Nanobody designs against a CsbD-like protein

The target is a CsbD-like domain-containing protein from Pseudomonadota: MNWNQIEGNWKKFTGKVREKWGDITDDDLDRIAGKRDMLVGHIQEKYGIAQEEAENQVKDWEKSSKIEDWMKSNP

The starting binder is a nanobody, numbered sequentially along its chain: QVQLQESGGGLVQTGGSLRLSCKASGRTSSIYVTAWSRQAPGKQREFVASIILAYGSTYYSGSVKGRFTVSRDNAKETVYLQMNDLKPEDSAVYYCAAADRPVNVRKLDKYKYWGRGTQVTVSS

Predicted starting complex, target first:
Amino acid sequence: MNWNQIEGNWKKFTGKVREKWGDITDDDLDRIAGKRDMLVGHIQEKYGIAQEEAENQVKDWEKSSKIEDWMKSNP
Amino acid sequence: QVQLQESGGGLVQTGGSLRLSCKASGRTSSIYVTAWSRQAPGKQREFVASIILAYGSTYYSGSVKGRFTVSRDNAKETVYLQMNDLKPEDSAVYYCAAADRPVNVRKLDKYKYWGRGTQVTVSS
């Protein structure tokens, strides 16, 4: 999986991130700056869950049809 | 709309075991996480354990870790709390709760749906 598309278009994905993880703030999104491990770490902290669980959520999110369809349409 | 009903409470001796059940009905496919909480007379409600239904991951308060196990049977729409090595301080009304979106799994105020509770009493 190539996270580079999400990182390079981060501002376009922040709304989708907040739709999934509503407790992630705009300030958090600025600090994350499209870095996958930063997103995972913020989910761990905000949601009180283990790293493996946060990884699974991010993995499922990036493979969702909405995210995959966007990635296909915006190479 | 999700309804939750606890069962399995009762009187048990110190060192004994009980298994609680939380049966869900209604829009059960929307449930993200189910938690167990408890409240003893004169005390604040406290987090006990939670399970994220899609992934099966579990989280416990420090006071019950190693003694309690939360589990699920998605086909029966039921979450269980196996309580072993029970102590008098475990005596409380136990509630199950559910959230229909990702929330901090340990923060009880994030849980939208609540059961009516089941009493657990551990005698000396």

All structures and changes in binding described here are computed from predicted interfaces rather than measured.

1. What does S57D/Y59E do in the binder's CDR2 loop, when the starting design has no reliable placement on the target? Prediction: It ranks worse than the start, which is kept. The placement stays uncertain, so contacts cannot explain the result or separate the two replacements.

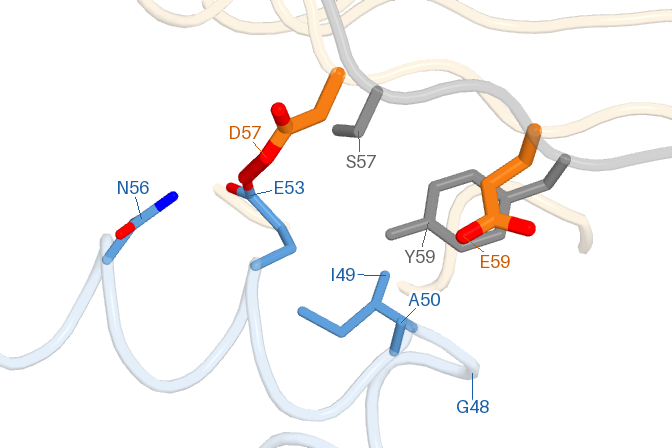
S57D/Y59E is shown near target G48, I49, A50, E53 and N56, with old side chains gray, new ones orange and target residues blue. Only one of the repeated predictions is pictured each time, with dashes for its possible hydrogen bonds; some don't hold up in repeat predictions, and the text doesn't count them.

2. How does L53M/A54K fare, at two other CDR2 positions with no dependable contacts? Prediction: This design ranks better and becomes the best design so far. Binder K54 forms a salt bridge with target D60, while binder M53 finds no lasting partner. The charge pair is the likelier cause, though neither replacement is tested alone.

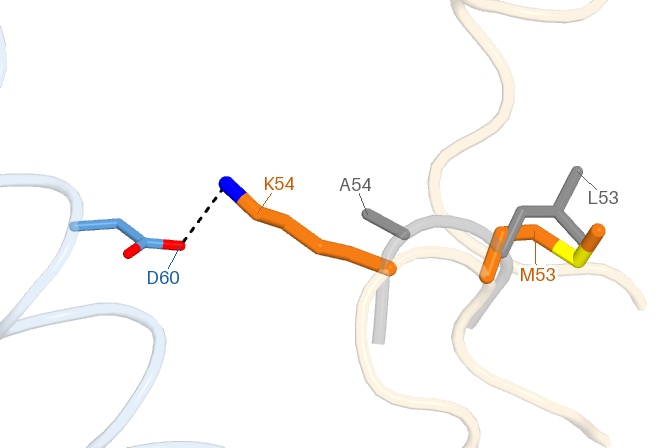
L53M/A54K is shown with target D60.

3. What follows from V103N in the binder's CDR3, where valine only grazes target Y47? Prediction: The design ranks worse, so valine stays. Asparagine also just brushes Y47. Binder Y32 and P102 gain contact with target Q57 and K20 respectively, and binder R101 hydrogen bonds to the backbone of target E19. These gains do not explain the decline.

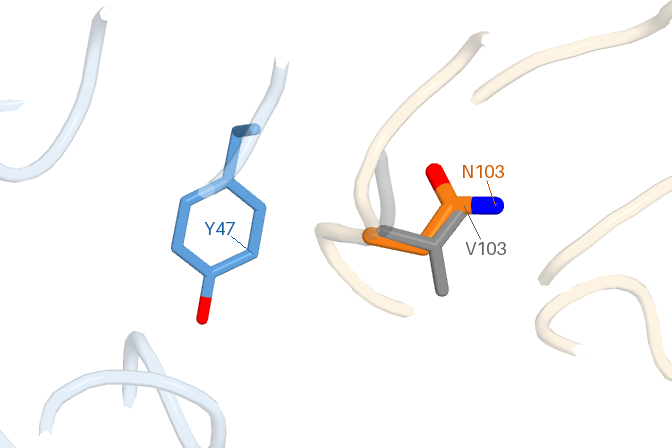
V103N appears beside target Y47.

4. Binder V105 in CDR3 rests against target I49 and shares a backbone-to-backbone hydrogen bond with target Y47. What happens with V105Y? Prediction: It ranks far worse, and the binder can no longer be placed reliably. The large ring may keep the two backbones from approaching each other.

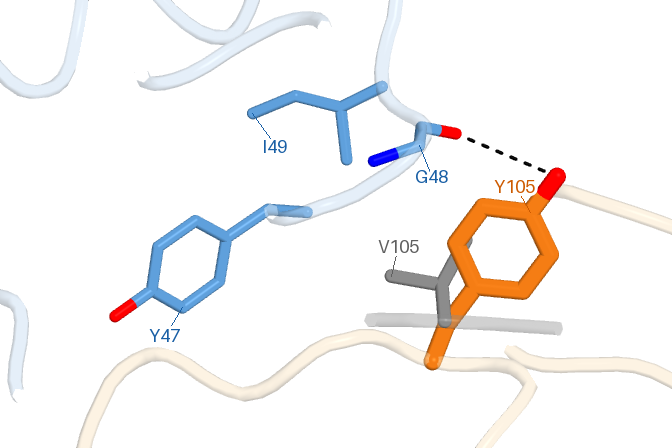
V105Y is drawn with target Y47, G48 and I49.

5. What about Y59D, replacing a CDR2 tyrosine that lies against target I49 and hydrogen bonds to the backbone of target A50? Prediction: The ranking is far worse, with no clear binding arrangement. Aspartate is probably too short for that bond, and its charge poorly suited to covering isoleucine.

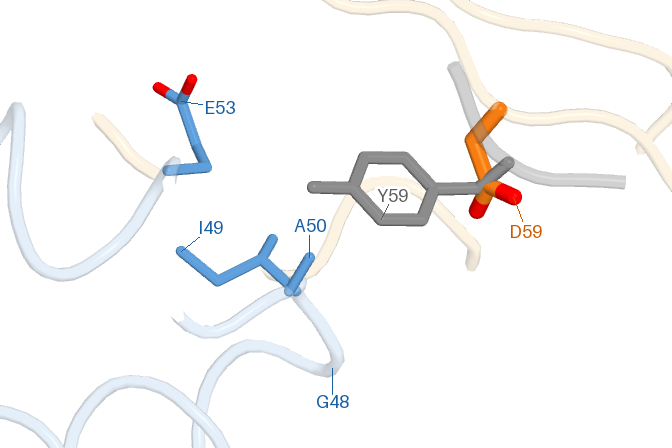
Y59D is shown near target G48, I49, A50 and E53.

6. Binder S57 hydrogen bonds to target E53. How does S57R compare? Prediction: It ranks worse than the best design so far, and its position on the target is uncertain. Arginine could in principle pair with glutamate, but may be too long for the space serine occupies.

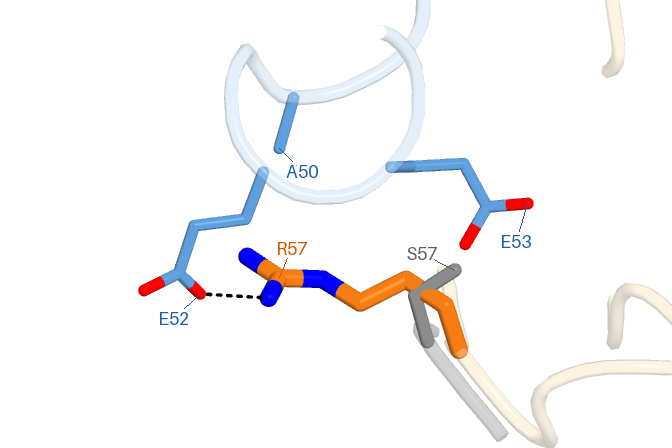
S57R appears with target A50, E52 and E53.

7. What comes of V33I, at a CDR1 position with no consistent target contact? Prediction: The design ranks better, and V33I is carried forward with L53M/A54K. Isoleucine has no regular partner either, but binder R106 gains a hydrogen bond to the backbone of target G48, while binder V105 loses contact with target I49. The added bulk may act indirectly by adjusting how CDR3 sits.

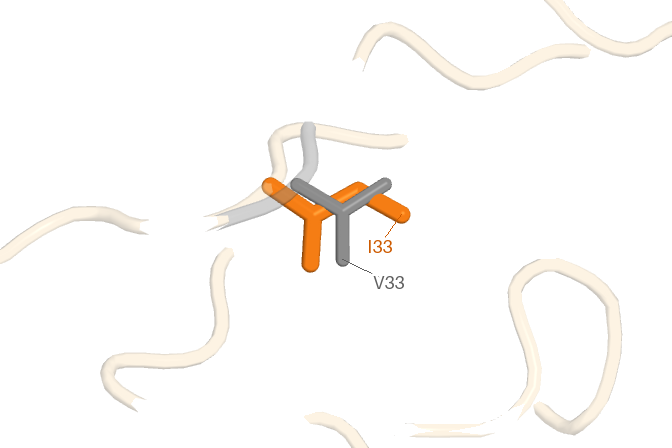
V33I is shown with no target residue near enough to draw.

8. Binder V105 still makes its backbone hydrogen bond to target Y47. What does V105Q do? Prediction: Glutamine ranks far worse and leaves the binder without a dependable placement. Although the bond uses only backbone atoms, valine's compact, branched side chain may hold the loop in the shape it requires.

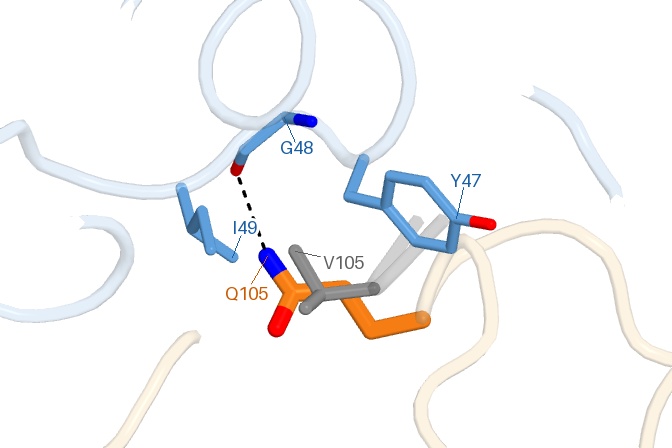
V105Q is drawn beside target Y47, G48 and I49.

9. And V105F, which puts a nonpolar ring on the residue bonded to target Y47? Prediction: This too ranks far worse, with no settled arrangement. Polar and nonpolar replacements both do badly here, suggesting that valine's size and shape matter more than hydrophobicity alone.

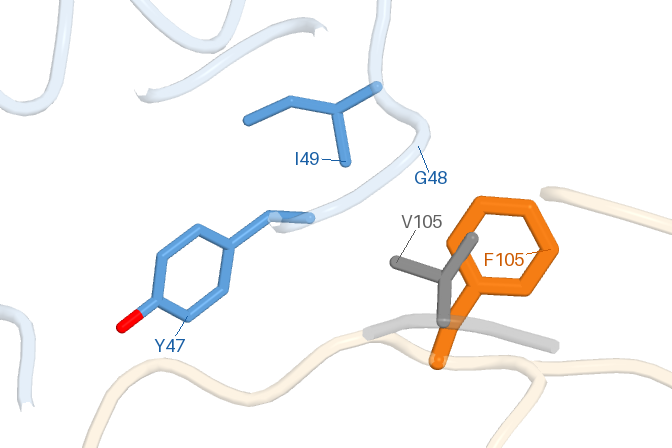
V105F appears near target Y47, G48 and I49.

10. Binder Y55 in CDR2 lies along target E53, N56 and Q57, hydrogen bonding to the N56 backbone and to target D60. What is the effect of Y55D? Prediction: The design ranks far worse and cannot be positioned with confidence. Aspartate removes the broad ring and is likely repelled by this acidic helix.

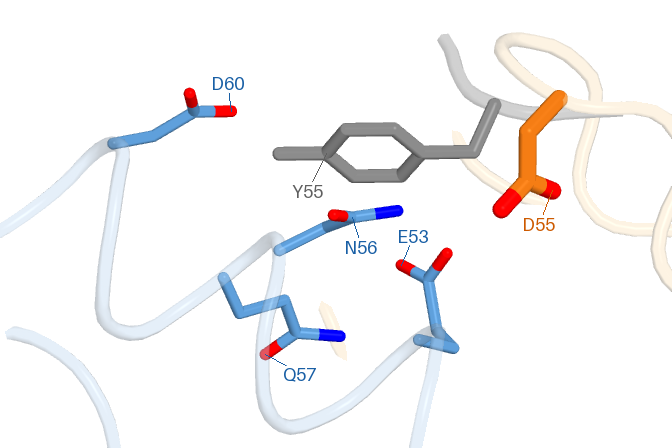
Y55D is shown with target E53, N56, Q57 and D60.

11. How does Y55D/S57T fare, changing both that tyrosine and the serine bonded to target E53? Prediction: The pair ranks far worse than the best design so far, again without a clear placement. Y55D alone has a similar result, so little can be inferred about threonine except that it does not compensate.

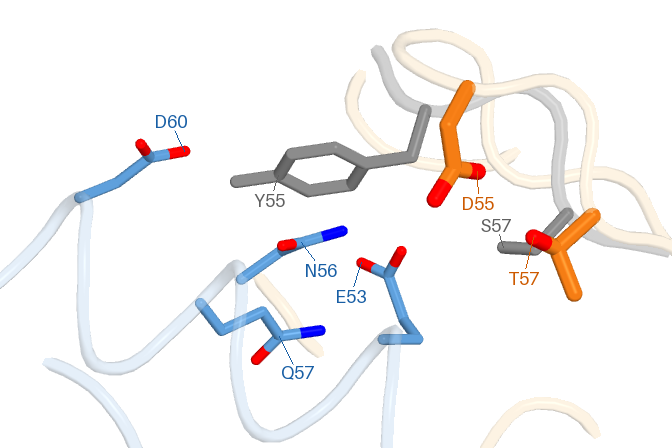
Y55D/S57T is drawn near target E53, N56, Q57 and D60.

12. Binder Y59 touches target I49 and bonds to the backbone of target A50. What if Y59F removes only its hydroxyl? Prediction: It ranks worse, and tyrosine is retained. Phenylalanine still covers I49 but cannot make the hydrogen bond, which probably accounts for the decline.

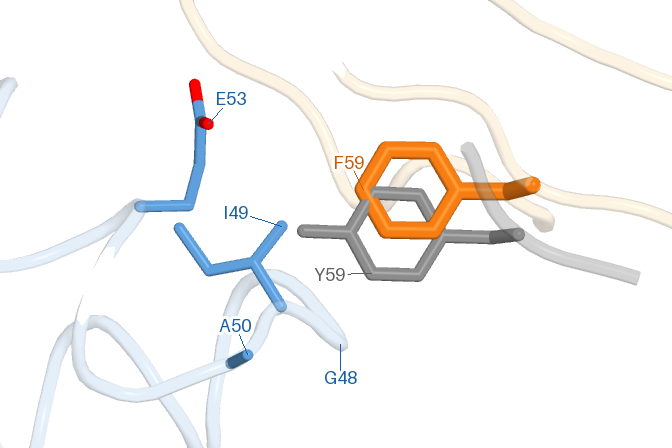
Y59F appears with target G48, I49, A50 and E53.

13. What does the same replacement do in CDR1, where Y32F alters a tyrosine hydrogen bonded to target Q57? Prediction: This design ranks far better and is now the best design so far. Binder F32 rests against Q57, while binder Y55 loses its contact with target E53. A plain ring may sit more comfortably here, with no hydroxyl to strip of water.

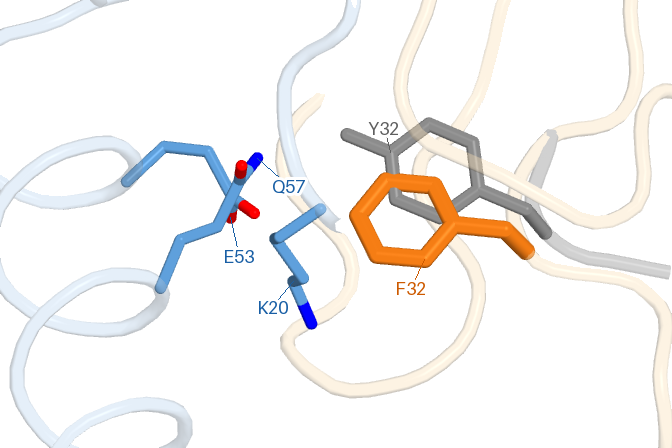
Y32F is shown near target K20, E53 and Q57.

14. Binder Y55 now lies against target N56 and D60 and hydrogen bonds to the latter. How does Y55L compare? Prediction: Leucine ranks far worse. It keeps the N56 contact but loses D60, suggesting that nonpolar bulk cannot substitute for tyrosine's reach and hydroxyl.

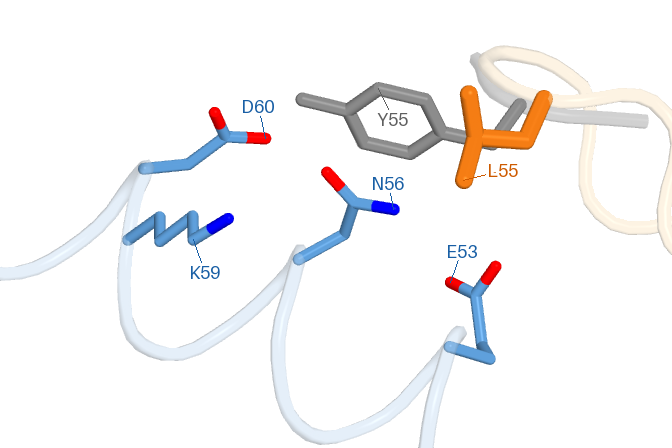
Y55L is drawn with target E53, N56, K59 and D60.

15. What happens with P102D in CDR3, where proline nestles against target K20, W21 and Y47? Prediction: The ranking is far worse, and the binder's placement becomes unreliable. Despite the nearby lysine, this largely aromatic patch probably disfavors a charge, and the loop may also miss proline's rigidity.

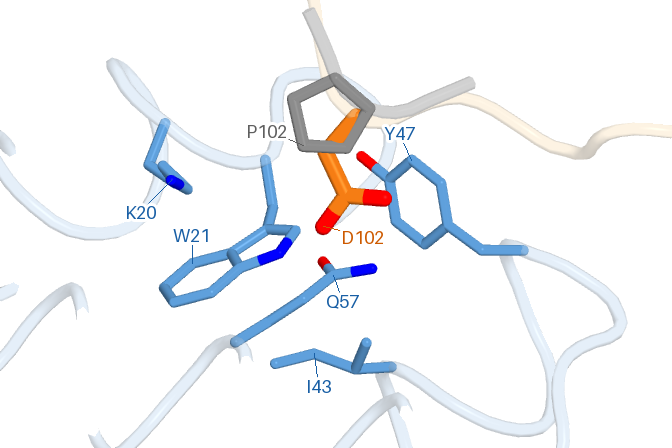
P102D is overlaid on the earlier design's pose, beside target K20, W21, I43, Y47 and Q57.

16. Binder K54 leans on target D60 and forms a salt bridge with it. What does K54H bring? Prediction: It ranks worse. Histidine only skims D60, although binder Y55 regains contact with target E53 and a hydrogen bond to the backbone of target N56. The likely cost is the salt bridge, since histidine is shorter and mostly uncharged.

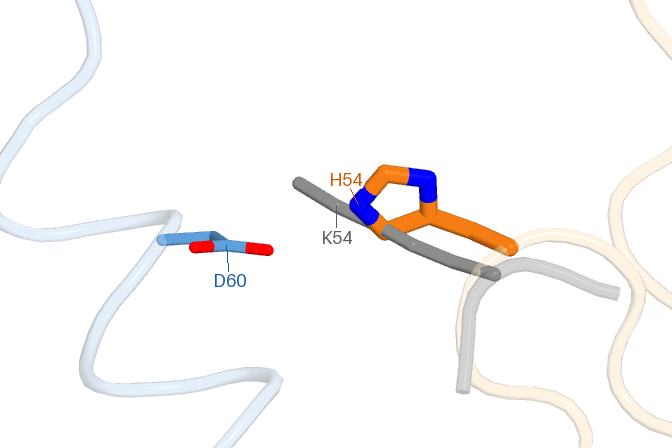
K54H appears beside target D60.

17. How does Y59L fare, putting leucine where tyrosine meets target I49 and the backbone of target A50? Prediction: The design ranks worse. Leucine makes only glancing contact with target G48, and the salt bridge from binder K110 to target D23 disappears. It seems to lack the reach needed to engage this target loop.

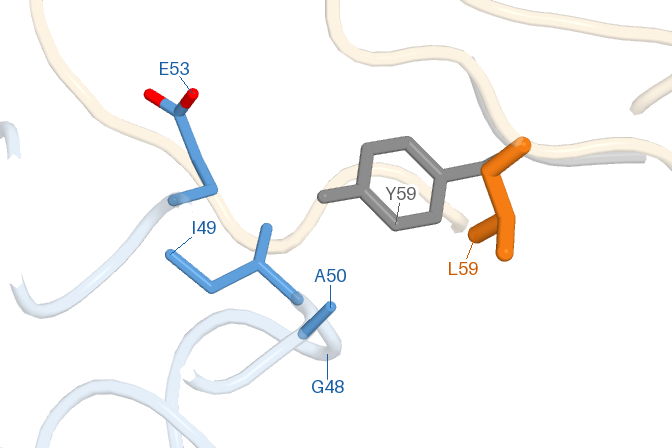
Y59L is shown with target G48, I49, A50 and E53.

18. What about Y55I, replacing the tyrosine that spans target N56 and D60? Prediction: Isoleucine ranks far worse. Like leucine it touches only N56, and binder Y59 also loses its bond to the backbone of target A50. This again points to the value of reaching D60.

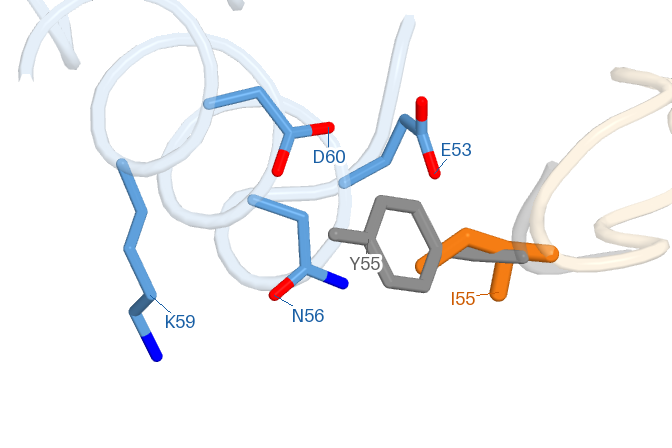
Y55I is drawn near target E53, N56, K59 and D60.

The best design overall carries Y32F/V33I/L53M/A54K, ranks far better than the start and has a confidently predicted interface: QVQLQESGGGLVQTGGSLRLSCKASGRTSSIFITAWSRQAPGKQREFVASIIMKYGSTYYSGSVKGRFTVSRDNAKETVYLQMNDLKPEDSAVYYCAAADRPVNVRKLDKYKYWGRGTQVTVSS

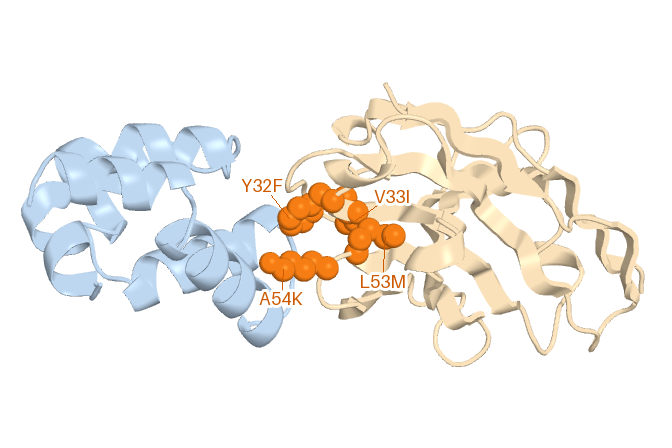
The whole final complex shows the target in pale blue and the binder in pale orange, with side chains that differ from the start as orange spheres.

What does this target want from a binder? Along the target helix from E53 to D60, the predictions favor a long, positive side chain at binder position 54 and tyrosine at 55, both engaging D60. They favor a small hydrogen bonding residue at binder 57, which joins binder I52 against target E53, and phenylalanine over tyrosine at binder 32, facing target Q57. Isoleucine at binder 33 appears to help indirectly.

Around target K46 to A50, predicted binding relies on close fit and backbone hydrogen bonds. Binder Y59 uses both its ring and its hydroxyl, binder V105 pairs backbones with target Y47, and binder P102 fits against target K20, W21 and Y47. Binder N104 bonds to the backbone of target K46 and binder K110 pairs with target D23, though neither is tested by replacement.

The predictions disfavor aspartate at binder 55, 59 or 102, leucine or isoleucine at 55, phenylalanine or leucine at 59, and larger side chains at 105. Histidine at binder 54, arginine at 57 and asparagine at 103 also rank worse.